# Designing a minibinder for a cyanobacterial single-stranded DNA-binding protein

An exposed strand edge poses a mixed chemical problem. Its backbone offers hydrogen bonds, but water already satisfies them, and a binder must also accommodate the side chains on either face. On this target, a single-stranded DNA-binding protein from Cyanobacteriota, those include aromatic rings set among charges of both signs.

Target sequence: MDLNHIQLVGRVGADPEVRYFESGATKCALTLAVDKRQRHSEKPDWFNLEMWSKTAEVAASYVRKGKLIGVSGSLEIQRWQNPEDGSERSKPIIRVNRLELLSPKQDDNDSSSTDSDNNSDLDDDCPI

Starting 70-residue binder: SRLLIRLLREFVKEYQKAKSKRAKARAIRELERLLRENGMSPKQIRLAYKIIRFLKKNPKSPIIVVEEDQ

The predicted pose of the binder on its target:
Amino acid sequence: MDLNHIQLVGRVGADPEVRYFESGATKCALTLAVDKRQRHSEKPDWFNLEMWSKTAEVAASYVRKGKLIGVSGSLEIQRWQNPEDGSERSKPIIRVNRLELLSPKQDDNDSSSTDSDNNSDLDDDCPI
Amino acid sequence: SRLLIRLLREFVKEYQKAKSKRAKARAIRELERLLRENGMSPKQIRLAYKIIRFLKKNPKSPIIVVEEDQ
Repeated sequence: MDLNHIQLVGRVGADPEVRYFESGATKCALTLAVDKRQRHSEKPDWFNLEMWSKTAEVAASYVRKGKLIGVSGSLEIQRWQNPEDGSERSKPIIRVNRLELLSPKQDDNDSSSTDSDNNSDLDDDCPI
Repeated sequence: SRLLIRLLREFVKEYQKAKSKRAKARAIRELERLLRENGMSPKQIRLAYKIIRFLKKNPKSPIIVVEEDQ
């Protein structure tokens, strides 16, 4: 019965950063642009997303810059010491436990579903 | 293990540098050979194959292999 629940819909700001740990753990980090309800507001709100394990693998494989996604998770405050001056630094992150892919292939309203599946395999072993 | 991390980082570099399917396959076989020669554990081998599977699907995606000795 935890009340720490965050649900967001937004567009991904950059291709995912994926990290593989020696322990076998997998982590994916993303940024998410969430539009304010007033569409003509100049700037979206930006959120830092962090996910692990299966969710990280799905994100790393299918999520790309500009895709529309939905996320569900909890708010965490990451804290660390700035080594330059010893001050405590912090940032909010969303620990994602559910990821919904809301864009089929592109984030625009183009309903042309023609895949340009470029199967341009170069079978030549070119030593470059 | 520092050796595992070094082998995986070198593999990612060689795989992403490779320009042909044959060169990519060669990079995979070399990693497999090095894992066997150095007696890597089943857990370490599973990590290597997780990275291999990801790179096959996402050949240009940036990957960071993290050493956990700290």

Structures and outcomes here are all computed, so each change in binding is a prediction rather than a measurement.

At the start, a binder strand pairs with the target's backbone from Val18 to Glu22, while the binder's third helix lies across target Tyr20. Each design edits the current lead, the best binder so far. Edited residues are always the binder's, and the partners they touch are the target's.

1. Ser20 to Tyr, Lys57 to Ser and Asn58 to Met. Helix residue Lys57 hydrogen-bonds to target Tyr62 and loop residue Asn58 to Arg64, while Ser20 has no regular partner. Predicted affinity goes down. The binder shifts, Met58 rests against target Ser61, and both hydrogen bonds disappear, which plausibly accounts for the loss.

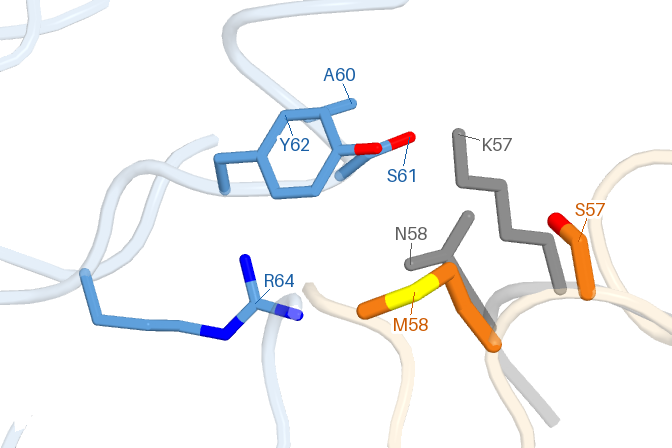
Asn58 to Met and Lys57 to Ser near target Ser61, Tyr62 and Arg64, with old side chains gray, new ones orange and target residues blue. Only one of the repeated predictions is pictured each time, with dashes for its possible hydrogen bonds; the text goes by what most predictions agree on, which may be fewer bonds.

2. Pro62 to Lys and Asp69 to Pro, both in loops. Pro62 grazes target Pro16 and Val18, and Asp69 makes no lasting contact. The variant behaves as an improved binder in the prediction and becomes the current lead. Lys62 forms a salt bridge with target Glu17 and a backbone hydrogen bond with Val18. Proline lacks a backbone NH and restricts the chain, so replacing it may extend the strand pairing.

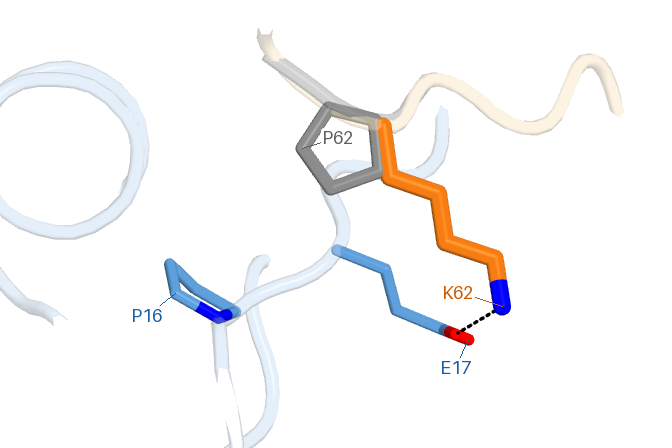
Pro62 to Lys near target Pro16 and Glu17, with the old binder laid onto the new pose.

3. Asn58 to Tyr, Lys60 to Tyr and Ile63 to Leu. Asn58 now hydrogen-bonds to target Ser61, Lys60 skims Ser111 and Ser112, and strand residue Ile63 sits against Tyr20. Here's the deal: this design is predicted to bind worse. Tyr58 touches target Ser61 and Tyr62, Leu63 adds Val18, and Tyr60 finds no partner. The extra packing may not repay the lost hydrogen bond.

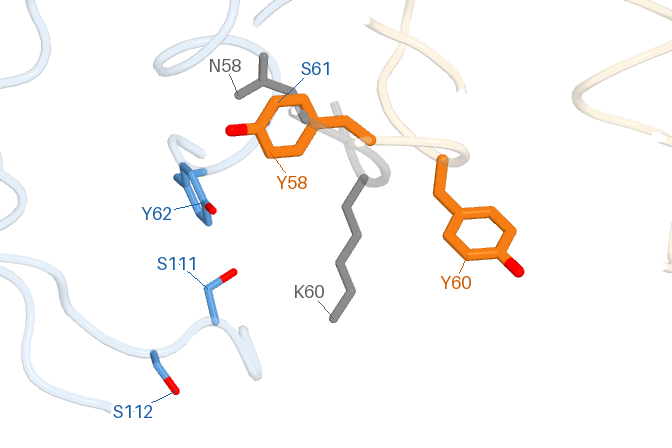
Asn58 to Tyr and Lys60 to Tyr, with target Ser61, Tyr62, Ser111 and Ser112.

4. Leu4 to Phe and Ser61 to Asp. Leu4, in the first helix, brushes target Glu22, and the binder's loop residue Ser61 brushes Ala60 and Arg64. Following these edits, the target is expected to be bound far more weakly than by the current lead. Yet Phe4 packs against target Glu22 and Asp61 gains a salt bridge with Arg64. The contacts don't explain this result.

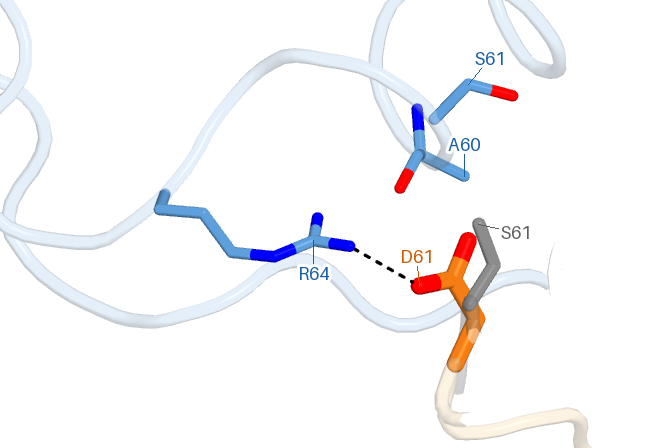
Binder Ser61 to Asp beside target Ala60, Ser61 and Arg64.

5. Ile5 to Asp and Glu67 to Leu. Ile5 lightly touches target Glu22, while loop residue Glu67 has no stable contact. The predicted call is worse. Leu67 reaches target Phe21 and Glu22, but Asp5 is disengaged and the binder moves, losing packing elsewhere. Aspartate suits helices poorly and may unsettle the first one.

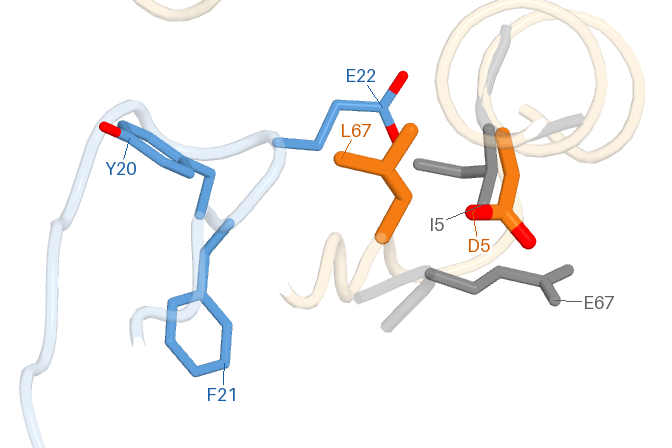
Glu67 to Leu and Ile5 to Asp near target Tyr20, Phe21 and Glu22, with the old binder overlaid on the new pose.

6. Ser1 to Asn, Ile63 to Val and Ile64 to Val. Ser1 has a backbone hydrogen bond to target Glu22, Ile63 meets Tyr20, and Ile64 lies against Glu17 and Arg19. Computed affinity drops. Val63 adds target Val18 and Val64 keeps the backbone pairing, but the Arg19 packing and the bond from position 1 are gone. Either loss could matter.

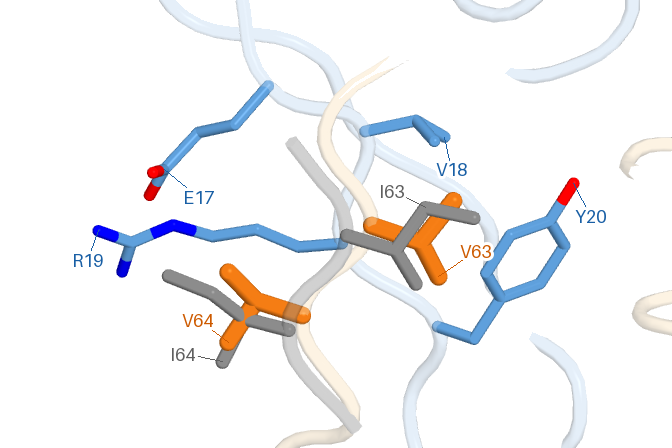
Ile64 to Val and Ile63 to Val along target Glu17 through Tyr20.

7. Lys43 to Glu, Ile63 to Tyr and Ile64 to Asn. Lys43, in the third helix, touches target Ser23, and the two isoleucines cover Glu17, Arg19 and Tyr20. This variant is modelled as a severely compromised binder. No reliable placement on the target emerges. Isoleucine's branched side chain favors strands, so removing two may undermine the pairing segment.

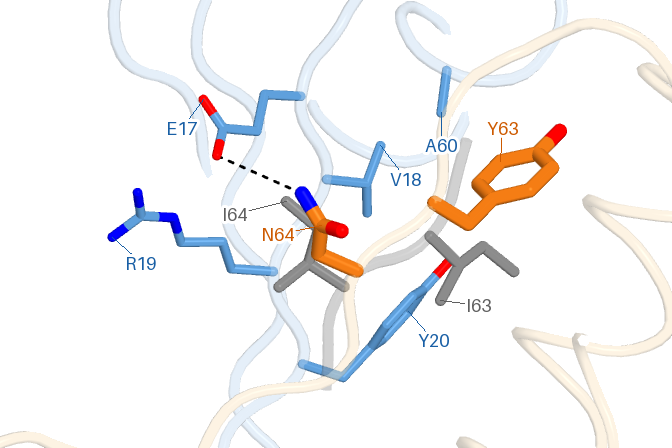
Ile64 to Asn and Ile63 to Tyr, with target Glu17 through Tyr20 and Ala60.

8. Lys43 to Arg, Ile63 to Met and Val66 to Gly. Lys43 contacts target Ser23, Ile63 contacts Tyr20, and strand residue Val66 nestles against Arg19 and Phe21. The upshot is weaker predicted binding. In a shifted pose, Met63 touches target Val18 and Tyr20, while Arg43 lets go. Gly66 makes backbone hydrogen bonds but has no side chain to pack, which probably also loosens the strand.

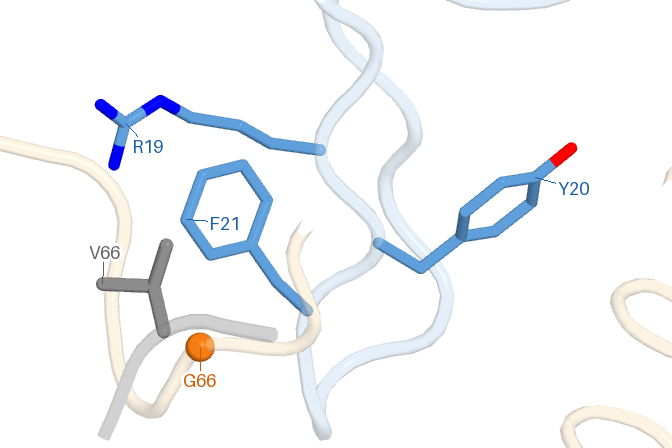
Val66 to Gly opposite target Arg19, Tyr20 and Phe21.

9. Arg53 to Gln, Phe54 to Leu and Ile63 to Phe. In the third helix, Arg53 has no regular partner and Phe54 spans target Val18, Tyr20, Glu57 and Ala60. Ile63 adjoins Tyr20. After these edits, binding is expected to fall far below the current lead's. The binder shifts, Leu54 retains only target Glu57, and Phe63 lies on Val18 and Tyr20. Its larger ring may crowd the helix off that patch.

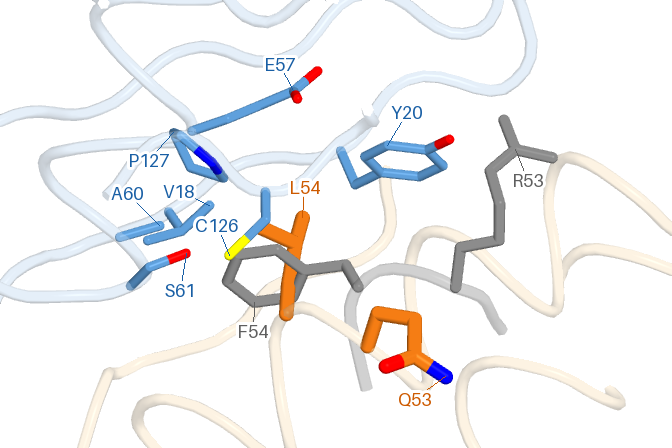
Phe54 to Leu and Arg53 to Gln, with target residues including Val18, Tyr20, Glu57 and Ala60.

10. Ile5 to Leu, Lys50 to Thr and Phe54 to Tyr. Ile5 grazes target Glu22 and Phe54 covers the Val18 patch. Helix residue Lys50 lies along Tyr20 and hydrogen-bonds to Gly24 and Thr26. The computed verdict is far worse. Leu5 changes little, Thr50 scarcely reaches target Tyr20, and Tyr54 bonds to the Ala60 backbone but leaves Val18 and Glu57. Threonine is probably too short to do lysine's work.

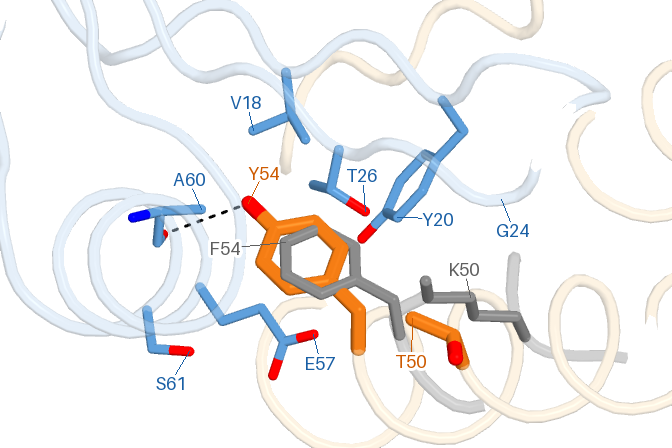
Phe54 to Tyr and Lys50 to Thr, with target residues including Tyr20, Gly24, Thr26 and Ala60.

11. Asn58 to His, Val66 to Glu and Glu68 to Gln. Asn58 bonds to target Ser61, Val66 touches Arg19 and Phe21, and loop residue Glu68 skims Phe21. Predicted affinity goes up, making this the current lead. As the pose adjusts, His58 hydrogen-bonds to target Arg64, Glu66 keeps the packing while adding a salt bridge to Arg19, and Gln68 stays peripheral. Binder Lys50 also pairs with target Glu57. Better polar matching likely helps.

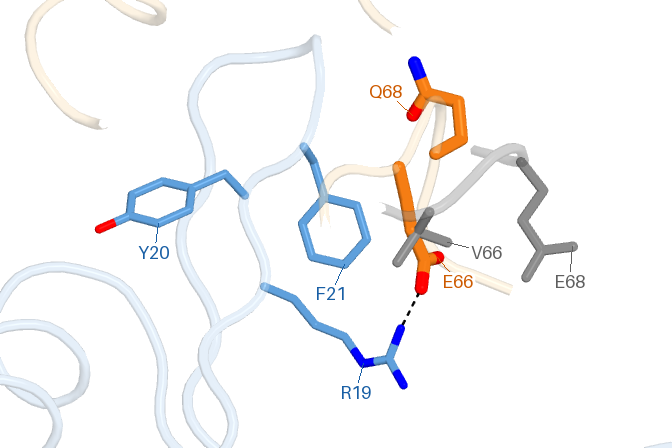
Val66 to Glu and Glu68 to Gln beside target Arg19, Tyr20 and Phe21.

12. Lys43 to Tyr, Lys50 to Glu and Ser61 to Asn. Lys43 touches target Ser23, Lys50 engages Tyr20, Gly24 and Glu57, and binder Ser61 grazes Arg64. The variant behaves as a much poorer binder in the prediction. Tyr43 gains hydrogen bonds to the target backbone and Asn61 makes only glancing contacts. Glu50 faces target Glu57, probably turning attraction into repulsion.

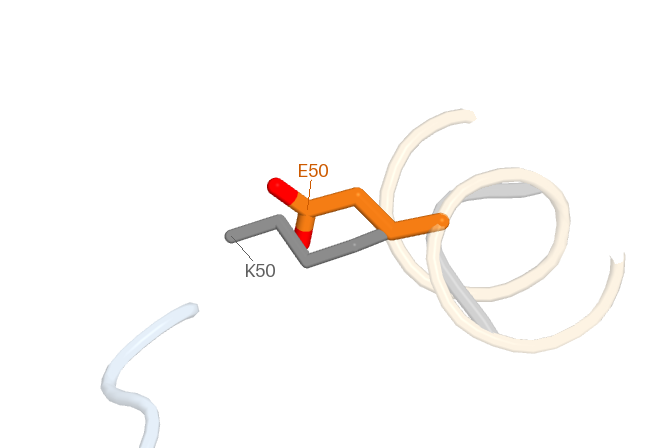
Lys50 to Glu, with the old binder laid onto the new pose and no target residue near enough to draw.

13. Ile51 to Leu, Glu66 to Gln and Pro69 to Leu. Helix residue Ile51 presses on target Tyr20, Glu66 pairs with Arg19, and Pro69 rests on Phe21 and Trp52. Here's how it turns out: predicted binding is far worse. Both leucines keep those partners, but Gln66 offers Arg19 only a neutral hydrogen bond. The shifted binder also loses its Lys50 salt bridge, so weaker charge pairing is a likely cause.

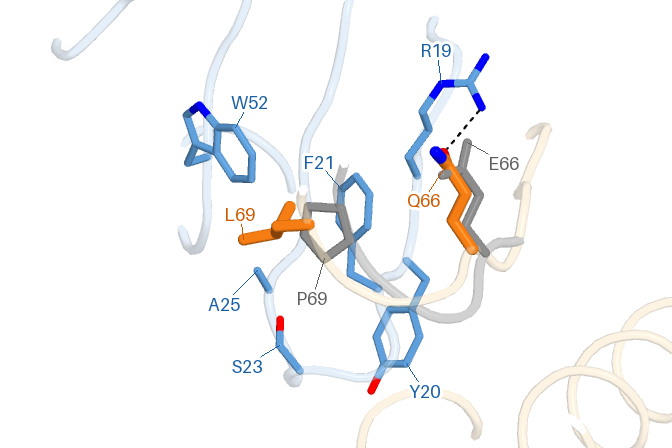
Glu66 to Gln and Pro69 to Leu, with target residues including Arg19, Phe21 and Trp52.

14. Leu4 to Phe, Ile51 to Glu and Glu66 to Val. The old residues contact target Glu22, Tyr20 and Arg19, respectively. Following these edits, the target is expected to be held far less well. There is no trustworthy pose to inspect, but charging a hydrophobic packing position and removing a salt bridge could both hurt. Phe4 also appeared in design 4's steep decline.

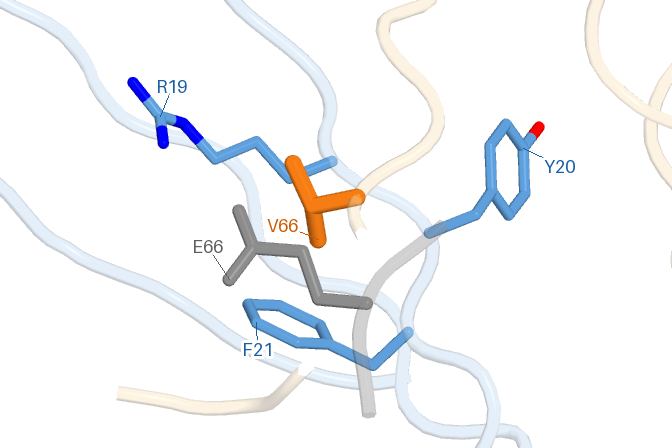
Glu66 to Val, with target Arg19, Tyr20 and Phe21.

15. His58 to Phe and Glu67 to Asp. His58 touches target Ser61 and hydrogen-bonds to Arg64, while Glu67 sits near the similarly charged Glu22. The call on predicted binding is worse. Asp67 leaves that mismatch in place, and Phe58 packs but cannot make the hydrogen bond. Histidine's polar nitrogens therefore seem useful here.

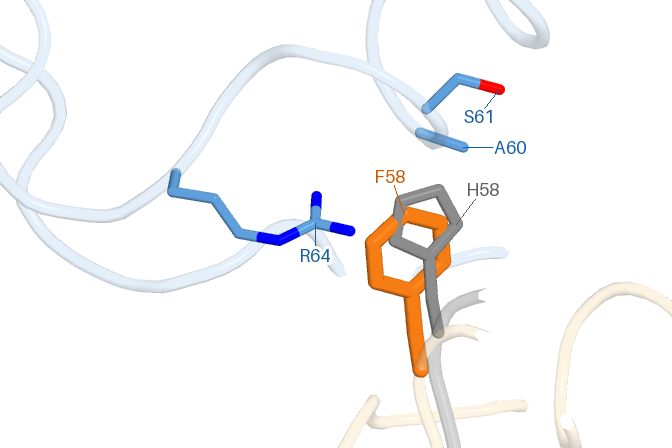
His58 to Phe near target Ala60, Ser61 and Arg64.

16. Ile45 to Val, Phe54 to Leu and Gln68 to His. Helix residue Ile45 has no lasting contact, Phe54 covers target Val18, Tyr20 and Ala60, and Gln68 brushes Phe21. Computed affinity rises, and this design becomes the current lead. Leu54 keeps all three partners, while Val45 and His68 add none. Binder Lys57 and His58 gain bonds to the target Ser61 backbone, although Lys62 loses its salt bridge. The smaller leucine may let the helix settle when position 63 remains isoleucine, unlike in design 9.

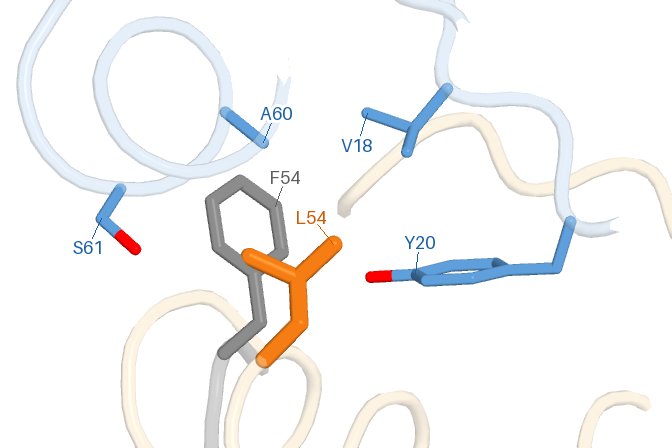
Phe54 to Leu among target Val18, Tyr20, Ala60 and Ser61.

17. Lys50 to Glu and Val65 to Ala. Lys50 engages target Tyr20, Gly24 and Glu57, whereas strand residue Val65 only skims Tyr20. The variant is modelled as a weakened binder. Ala65 stays marginal, and Glu50 replaces lysine's interactions with a negative charge beside target Glu57. As in design 12, repulsion probably contributes.

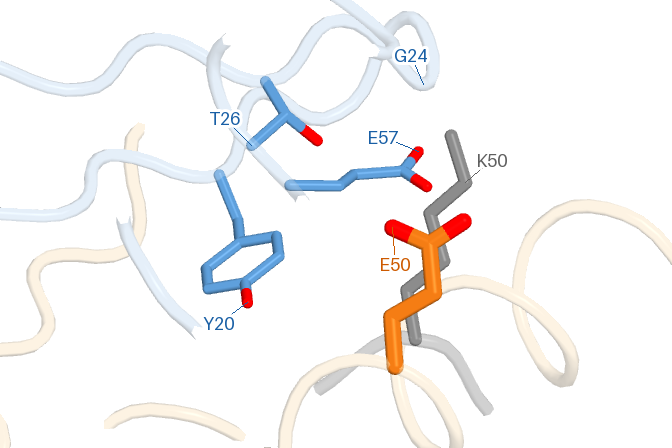
Lys50 to Glu, with target Tyr20, Gly24, Thr26 and Glu57.

18. Ile51 to Val, Ile64 to Val and Glu66 to Tyr. Ile51 meets target Tyr20, Ile64 lies against Glu17 and Arg19, and Glu66 pairs with Arg19. In short, this design is predicted to bind worse. Val51 holds its contact and Tyr66 packs against target Arg19 and Phe21. Losing the salt bridge at 66 and side-chain packing at 64 seems to outweigh a restored bridge from binder Lys62 to target Glu17.

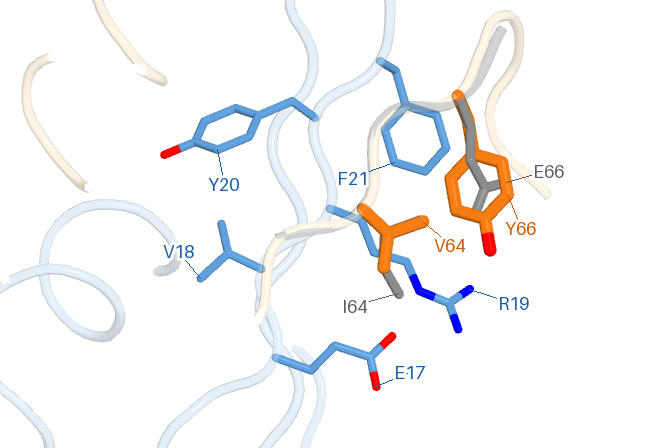
Glu66 to Tyr and Ile64 to Val along target Glu17 through Phe21.

The overall best is design 16, which has a confidently modelled interface and is predicted to bind far better than the start. It carries Ile45 to Val, Phe54 to Leu, Asn58 to His, Pro62 to Lys, Val66 to Glu, Glu68 to His and Asp69 to Pro.

Final sequence: SRLLIRLLREFVKEYQKAKSKRAKARAIRELERLLRENGMSPKQVRLAYKIIRLLKKHPKSKIIVEEHPQ

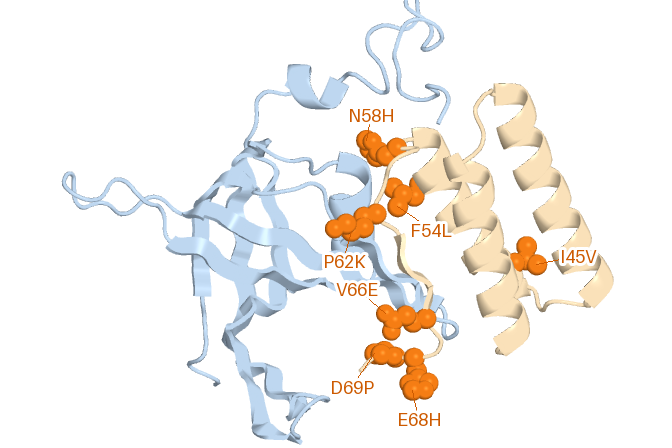
The final complex, with the target pale blue, the binder pale orange and side chains that differ from the start as orange spheres.

The predictions favor a binder that pairs its backbone with the target strand through positions 62, 64 and 66, with lysine rather than proline at 62 and isoleucine at 64. They favor hydrophobic side chains around target Tyr20, supplied by binder Leu47, Ile51, Leu54 and Ile63. Around that patch, they prefer matched polar partners: binder Lys50 for target Glu57, binder Glu66 for target Arg19, and binder His58 for target Ser61 and Arg64.

Because the edits came in groups, individual preferences remain inferences. On that basis, the predictions argue against an acidic or short residue at 50, a side chain at 58 that gives up hydrogen bonding, replacing the isoleucines at 51, 63 and 64, and removing the negative charge at 66.